A minibinder against the FdxN element excision controlling factor protein

The binder covers a patch of the FdxN element excision controlling factor protein from Bacteroidota with two parts: a helical face bearing tyrosines and an arginine, and a neighbouring strand and loop bearing a tryptophan, threonines and aspartates. The second and third helices of the 73-residue binder lie against the former, and its C-terminal loop follows the latter.

Target sequence: MSEKRERYRQILLDLLQQWAAYTPVNLSEAEGQIIADLQRDHFQLVRLGWQGDAFVHNTVFHFDIKEDGKIWIQANWTDTDIAADLVSRGVEKNDIVLGFQPPRYRPYTGYATA

Starting binder: SILTDEEIEKIVKERMKGKSNEEKREVLDVFYDLYQALKAIGDEKYDDLKKVLITIIKVLLKMLSKQSDDNNV

Structure prediction before any mutation:
Amino acid sequence: MSEKRERYRQILLDLLQQWAAYTPVNLSEAEGQIIADLQRDHFQLVRLGWQGDAFVHNTVFHFDIKEDGKIWIQANWTDTDIAADLVSRGVEKNDIVLGFQPPRYRPYTGYATA
Amino acid sequence: SILTDEEIEKIVKERMKGKSNEEKREVLDVFYDLYQALKAIGDEKYDDLKKVLITIIKVLLKMLSKQSDDNNV
Repeated sequence: MSEKRERYRQILLDLLQQWAAYTPVNLSEAEGQIIADLQRDHFQLVRLGWQGDAFVHNTVFHFDIKEDGKIWIQANWTDTDIAADLVSRGVEKNDIVLGFQPPRYRPYTGYATA
Repeated sequence: SILTDEEIEKIVKERMKGKSNEEKREVLDVFYDLYQALKAIGDEKYDDLKKVLITIIKVLLKMLSKQSDDNNV
């Protein structure tokens, strides 16, 4: 296991823990759950629960670390540029793929294409 | 005079204000298709226009760096 891959795992877990601990006022009754498959390096944050009479069950983030060690952002349902946040935490831009963007647009994102 | 990247970014952000991510992606698709057409022609007289189009594409993709829709629907 590469030291970079282990560092990236820890960055993703730290990021997800910070977001899970944050509870917006309008979602005070819904919880954030981190769901991770550490054998396959799949990482999710889900927001779920009853907020009043509304049932909330939404993906907030989904990250994969692929076999080449790159982080794929498969979902980002926040108002935050989470790719830029990953860079600020020490992830190299060329190790990030915006997985939710069509492949034809990825060369223009400033991140890796695959 | 030639528009700077900063001037282009300001124009695009103002024009996209209040639009949904779906609407922004429709605009992105149009500019992308135009850029690809000019690239296929390969004529140097379009070089400045191609640079402007690339900047527009990059700005729109930065606005689409998240899936949460800014539209208050």

All structures, and the effects of every sequence change, are computed rather than measured. Each round makes substitutions in the binder and compares the result with the baseline, the best design so far.

Round 1. Arg25Trp replaces a hydrogen-bond partner of target Gln101, and Lys58Leu a side chain resting on target Tyr108. As a result, predicted affinity falls sharply. Trp25 lies against target Gln101, Pro102 and Tyr105 without the hydrogen bond, and Leu58 still meets Tyr108, whose contact with binder Ile57 passes to Ile54. The added hydrophobic surface may compensate poorly for the lost polar bond.

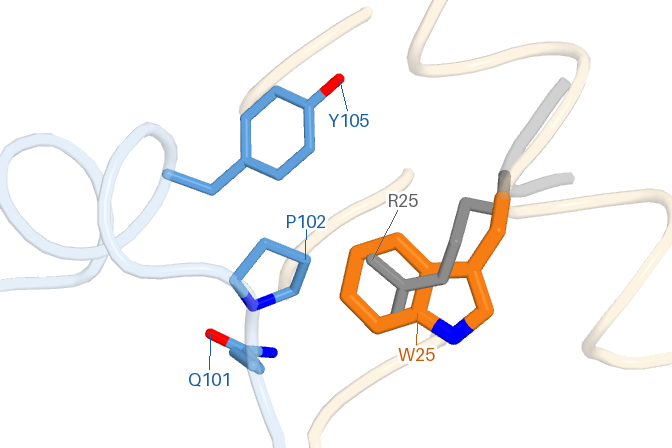
Arg25Trp beside target Gln101, Pro102 and Tyr105, with the old side chain gray, the new one orange and target residues blue. Dashes in these pictures mark polar contacts in a single prediction; the description keeps to bonds found in a majority of the models.

Round 2. Leu61Ile alters a contact with target Tyr105 and Tyr108, Ser65Leu a residue that only grazes the target, and Lys66His a salt bridge to target Asp79. The variant is predicted to perform far worse than the baseline. Ile61 adds target Thr109, Leu65 meets Asp81 and bonds to Asn76 through its backbone, and His66 bonds to the Thr78 backbone. Target Asp79 loses both the salt bridge and its hydrogen bond with binder Ser68, which may outweigh these additions.

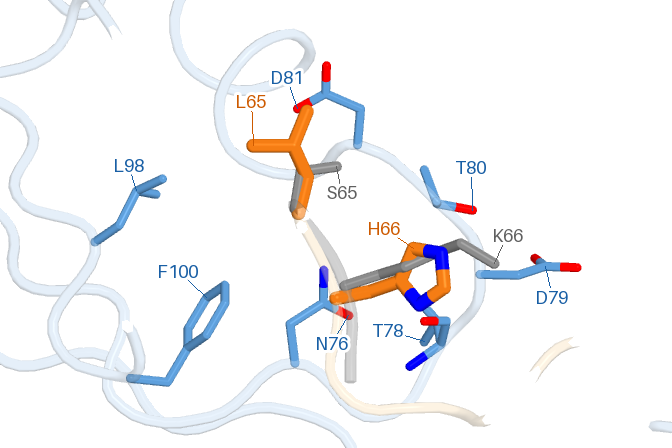
Lys66His and Ser65Leu near target Asn76, Thr78, Asp79 and Asp81.

Round 3. Here Leu28Ile, Gln67Phe and Ser68Val are examined. Leu28 rests on target Tyr105, Gln67 hydrogen-bonds to the backbone of target Asn76, and Ser68 bonds to target Asp79. Modelled binding is greatly diminished, and no reliable bound arrangement emerges. Neither phenylalanine nor valine offers a side-chain hydrogen bond, so the loop may lose its anchorage.

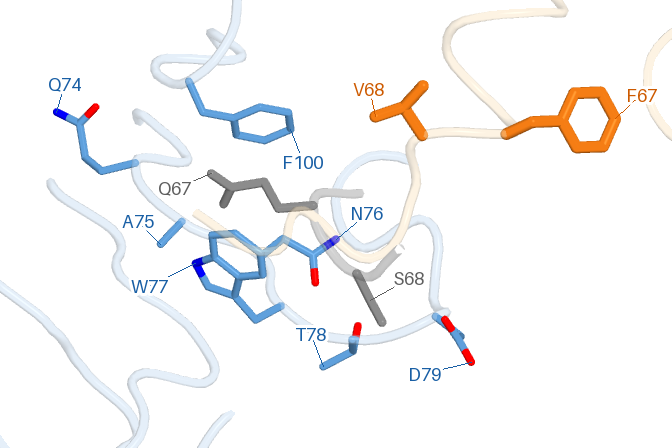
Gln67Phe and Ser68Val, overlaid on the earlier design's pose, near target Asn76, Trp77 and Asp79.

Round 4. Arg25Glu and Lys66Pro replace the basic residues that meet target Gln101 and Asp79, respectively. With this pair, predicted affinity decreases. Glu25 makes no lasting contact, and Pro66 lies on target Asp79 and Thr80 without a salt bridge. Although the loop gains bonds to target Thr78 and Asp81, Gln101 loses its bonds to binder positions 25 and 64, a plausible cost.

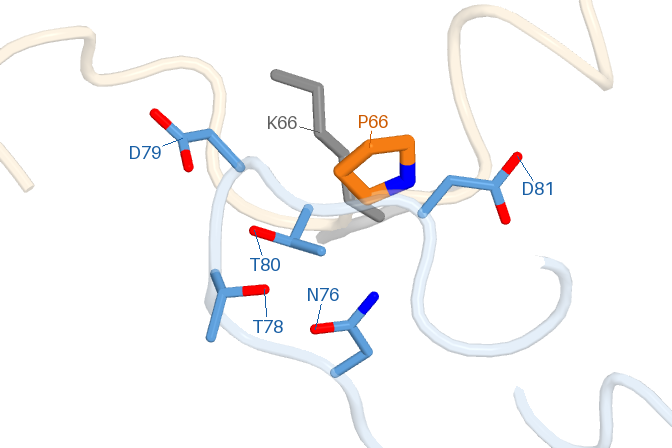
Lys66Pro beside target Asp79 and Thr80.

Round 5. Tyr32Asp removes a ring lying on target Arg104 and Tyr105, Leu61Ile changes a contact with target Tyr105 and Tyr108, and Ser68Tyr replaces a partner of target Trp77, Thr78 and Asp79. The variant is expected to bind less well than the baseline. Asp32 forms a salt bridge with Arg104 and a hydrogen bond with Tyr108, but Ile61 leaves Tyr108 and Tyr68 retains only Trp77. The new polar pairs apparently fail to offset the losses.

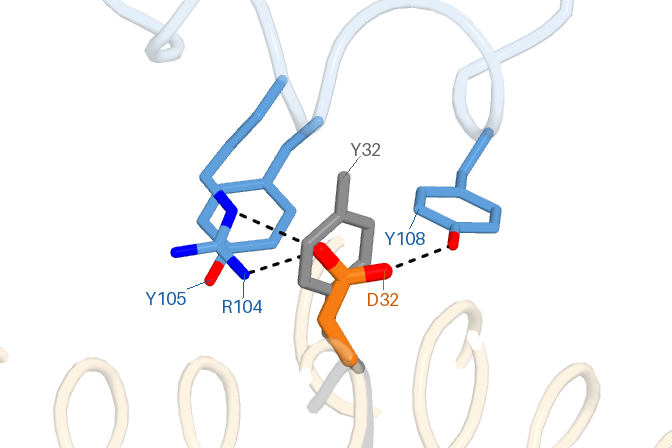
Tyr32Asp among target Arg104, Tyr105 and Tyr108.

Round 6. Leu28Phe and Ser68His introduce rings where leucine meets target Tyr105 and serine bonds to target Asp79. Predicted binding is much weakened by them. The complex is too uncertain to assign contacts, though either ring might crowd its site.

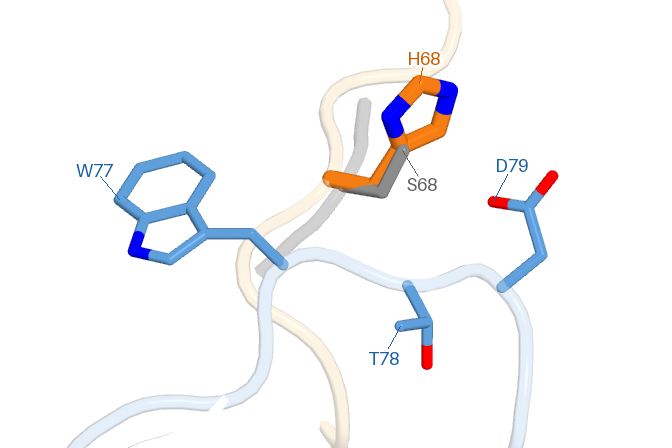
Ser68His near target Trp77, Thr78 and Asp79.

Round 7. Lys58Glu reverses a charge over target Tyr108, while Ser68Pro removes the hydroxyl next to target Asp79. Computed affinity decreases as a result. Glu58 still rests on Tyr108, but Pro68 only brushes target Trp77, which binder Asn71 now contacts. Proline's constrained backbone may keep the loop from following the target closely.

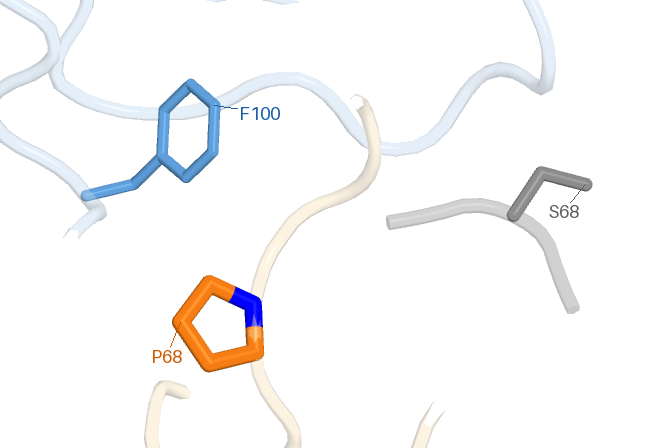
Ser68Pro near target Phe100, with the old binder overlaid on the new pose.

Round 8. Leu64Phe changes a residue whose backbone bonds to target Gln101, Ser65Arg one with only glancing contacts, and Lys66Ile the partner of target Asp79. The variant performs far below the baseline in the prediction. Phe64 keeps the backbone bond, and Ile66 lies on target Asp79 and Thr80 without a salt bridge. Arg65 pairs with target Asp81 and bonds to Thr109 and Tyr111. This richer set of contacts does not explain the decline.

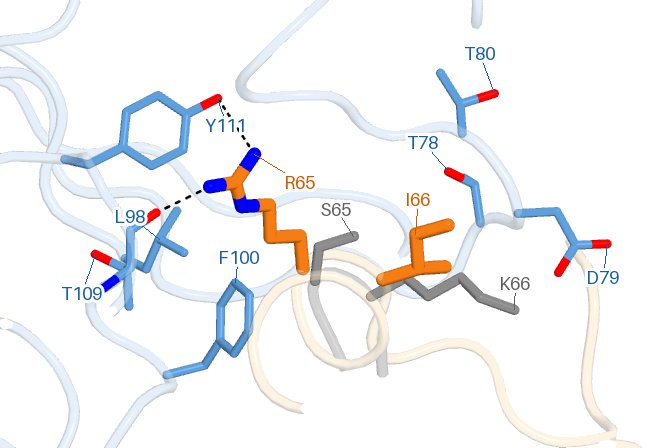
Ser65Arg and Lys66Ile near target Asp79, Thr80, Thr109 and Tyr111.

Round 9. Here Lys10Ile and Lys45Glu are examined, in the first and third helices, where neither lysine has a stable target contact. Predicted binding is essentially unaffected, and the substitutions are not kept. Both new residues stay off the interface. Binder Ser68 loses its bond to target Asp79, suggesting that this bond is dispensable.

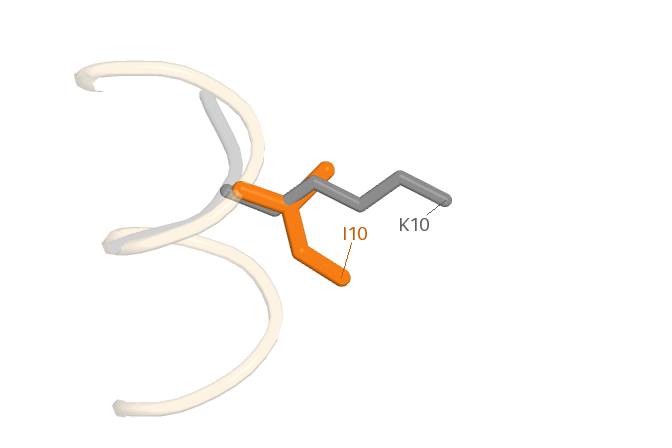
Lys10Ile, with no target residue close enough to draw.

Round 10. Leu64Pro alters the residue whose backbone bonds to target Gln101, and Lys66Glu the lysine paired with target Asp79. In consequence, predicted affinity drops steeply, with no dependable placement of the binder. Proline could distort the end of the third helix, and glutamate could repel Asp79.

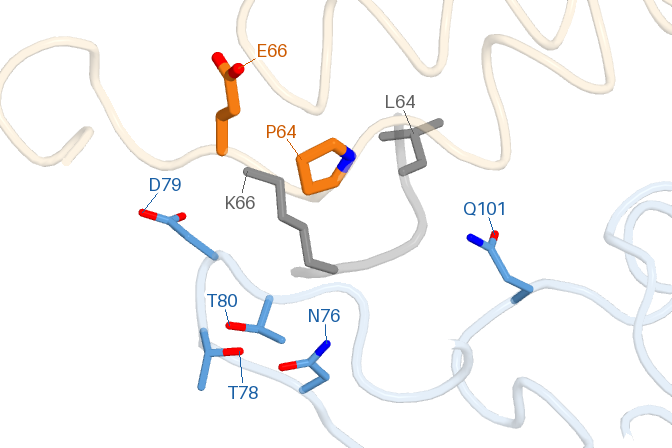
Lys66Glu and Leu64Pro, overlaid on the earlier design's pose, near target Asp79 and Gln101.

Round 11. Asp29Trp replaces a carboxylate bonded to target Arg104 and Tyr105, and Leu64Phe enlarges the residue bonded to target Gln101. Against the target, the variant is predicted to fare much worse than the baseline. Its position is unresolved, so crowding by the large rings is only a possible explanation.

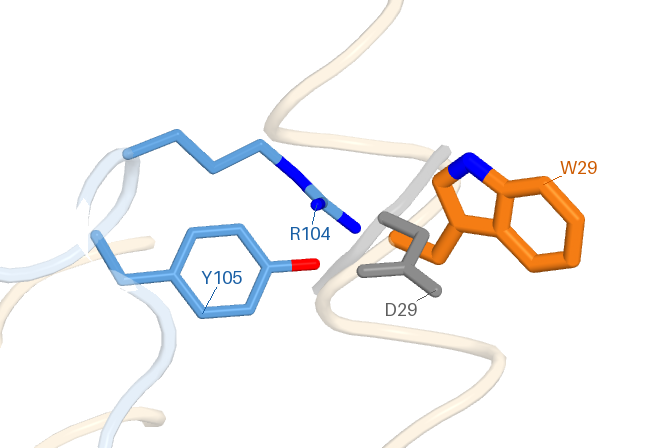
Asp29Trp beside target Arg104 and Tyr105.

Round 12. Ser20Thr changes a loop residue off the interface, Asp29Glu lengthens the partner of target Arg104 and Tyr105, and Lys66Phe replaces the lysine paired with target Asp79. Predicted binding is enhanced, and all three enter the baseline. Thr20 stays clear of the target, and Glu29 only skims its former partners. Phe66 covers target Asp79 and Thr80, Ser65 settles against Asp81, and Ser68 trades its Asp79 bond for backbone pairing with Thr78. A better-seated loop may outweigh both lost salt bridges, although no substitution is isolated.

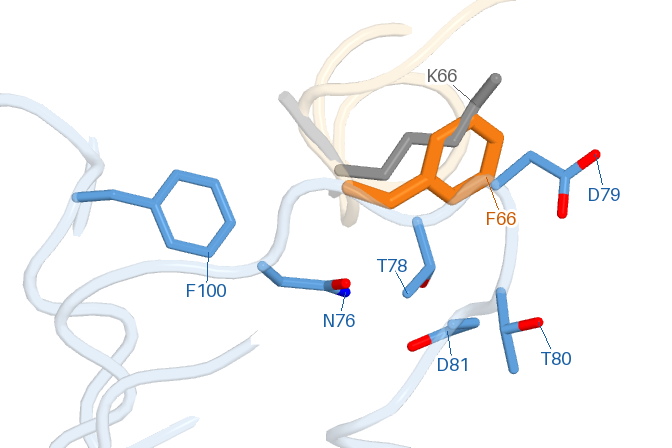
Lys66Phe beside target Asp79, Thr80 and Asp81.

Round 13. Ile57Asp puts a charge in place of a contact with target Tyr108, and Phe66Lys restores lysine where the ring covers target Asp79 and Thr80. As a result, modelled affinity decreases greatly. Asp57 has no persistent contact, and Lys66 meets target Thr78 and Asp79 without regaining its salt bridge. Nonpolar packing is lost at both sites, and either loss could be responsible.

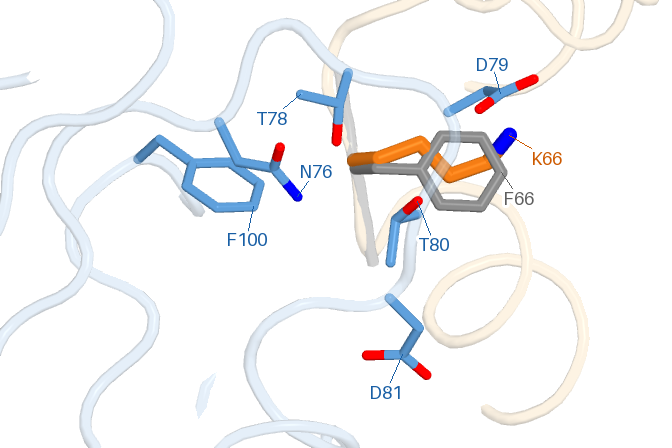
Phe66Lys near target Thr78, Asp79 and Thr80.

Round 14. Gln36Glu changes a residue at the fringe of target Tyr108, and Phe66Leu replaces the ring on target Asp79 and Thr80. The variant's predicted performance is far below the baseline. Both residues keep the same neighbours, but binder Ser65 no longer packs against target Asp81, and Ser68 loses its backbone pairing with Thr78. Leucine may seat the loop less well, though the added charge could also contribute.

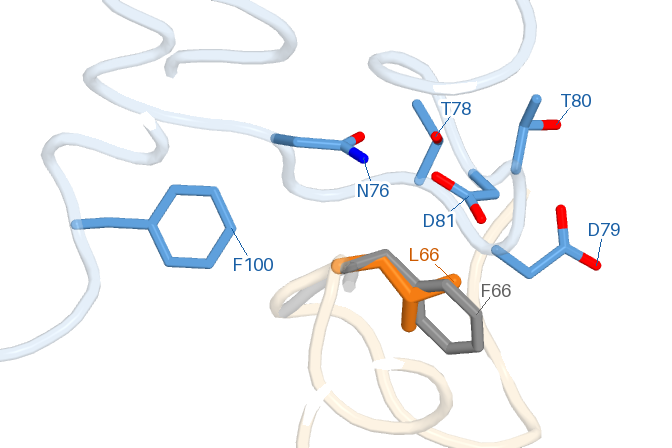
Phe66Leu beside target Asp79 and Thr80.

Round 15. Here Lys58Asn, Ser65Tyr and Phe66Val are examined, at positions touching target Tyr108, Asp81, and Asp79 with Thr80, respectively. Computed binding is severely diminished, and no convincing complex is found. Tyrosine may be too large for its site, while asparagine and valine offer less packing surface.

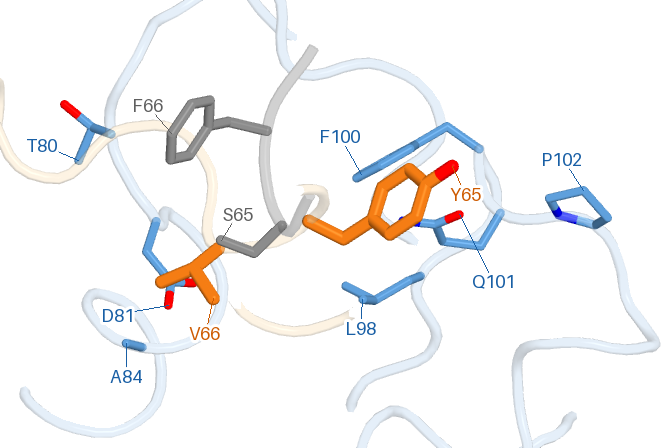
Phe66Val and Ser65Tyr, overlaid on the earlier design's pose, near target Thr80, Asp81 and Phe100.

Round 16. Tyr32Gln and Phe66Asn put amides in place of the rings on target Arg104 and Tyr105 and on Asp79 and Thr80. Predicted affinity falls markedly as a result. Gln32 retains only Tyr105, and Asn66 shifts to target Thr78 and Asp79. Binder Lys58 leaves Tyr108 and Ser68 loses its backbone pairing, suggesting that both parts of the interface loosen.

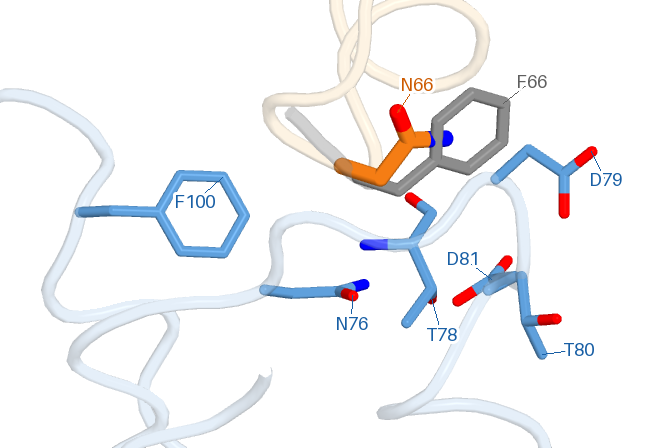
Phe66Asn near target Thr78, Asp79 and Thr80.

Round 17. Ile54Val shortens a side chain that grazes target Tyr108, and Ser65Ala removes a hydroxyl bonded to target Asp81. The variant is predicted to outperform the baseline and replaces it. Val54 remains at the edge of Tyr108, and Ala65 rests on Asp81 without the hydrogen bond. Small size may matter more than polarity at position 65, but the contacts do not establish the cause.

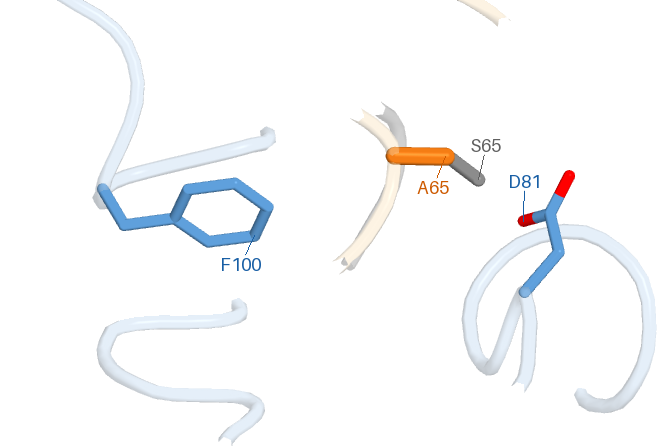
Ser65Ala beside target Asp81 and Phe100.

Round 18. Ile8Thr and Asn21Leu alter residues of the first and second helices that have no regular target contact. Predicted binding is improved by them, and both are kept. Neither new residue engages the target, although binder Val73 gains a backbone bond to target Arg47 and Gln67 loses a bond to Trp77. Any effect is presumably indirect, perhaps through the binder's own fold.

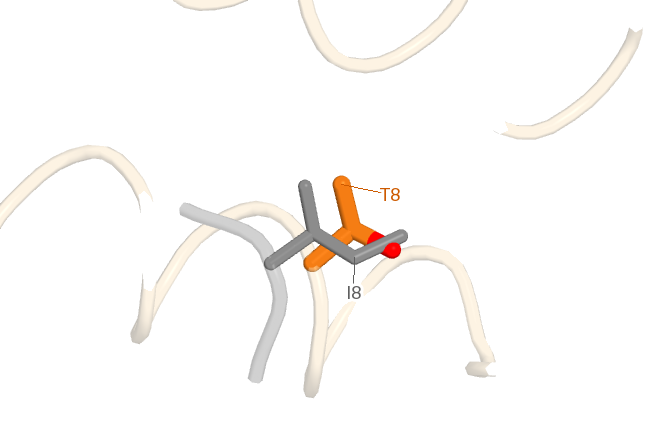
Ile8Thr, with no target residue close enough to draw.

The best design is that of round 18, which carries Ile8Thr, Ser20Thr, Asn21Leu, Asp29Glu, Ile54Val, Ser65Ala and Lys66Phe. It is predicted to bind far better than the starting design, with a confidently modelled interface.

Final binder: SILTDEETEKIVKERMKGKTLEEKREVLEVFYDLYQALKAIGDEKYDDLKKVLVTIIKVLLKMLAFQSDDNNV

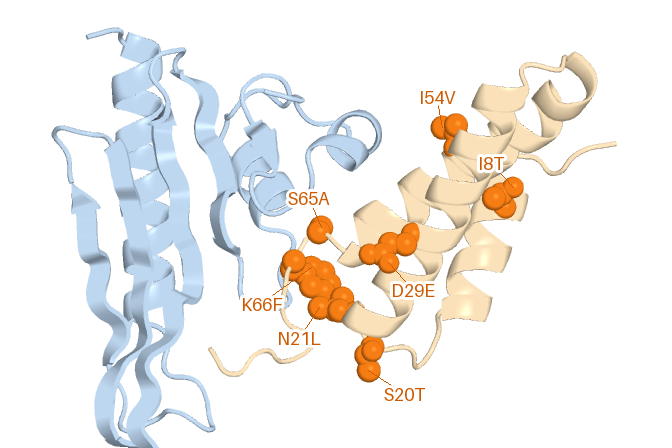
The final complex, with the target pale blue, the binder pale orange and side chains that differ from the start as orange spheres.

Because every round combines substitutions, preferences at single positions remain inferences. On the target's helical face, the predictions favor keeping Tyr105 and Tyr108 covered by nonpolar surface, chiefly from binder Leu28, Tyr32, Ile57, Leu61 and the long side chain of Lys58, with Tyr35 and Val54 also meeting Tyr108. They also favor keeping the hydrogen bonds from binder Arg25 and the Leu64 backbone to target Gln101.

Along the target's strand and loop, they favor a small binder residue at 65 against Asp81, phenylalanine at 66 over Asp79 and Thr80, and glutamine at 67 and serine at 68 pairing with the backbone of Asn76 and Thr78. The starting salt bridges to target Arg104 and Asp79 appear dispensable. The changes to avoid, on this computed evidence, are bulky residues at binder positions 65 and 68, proline at 64, 66 or 68, polar replacements at 32 and 57, and exchanging Phe66 for an aliphatic or polar side chain.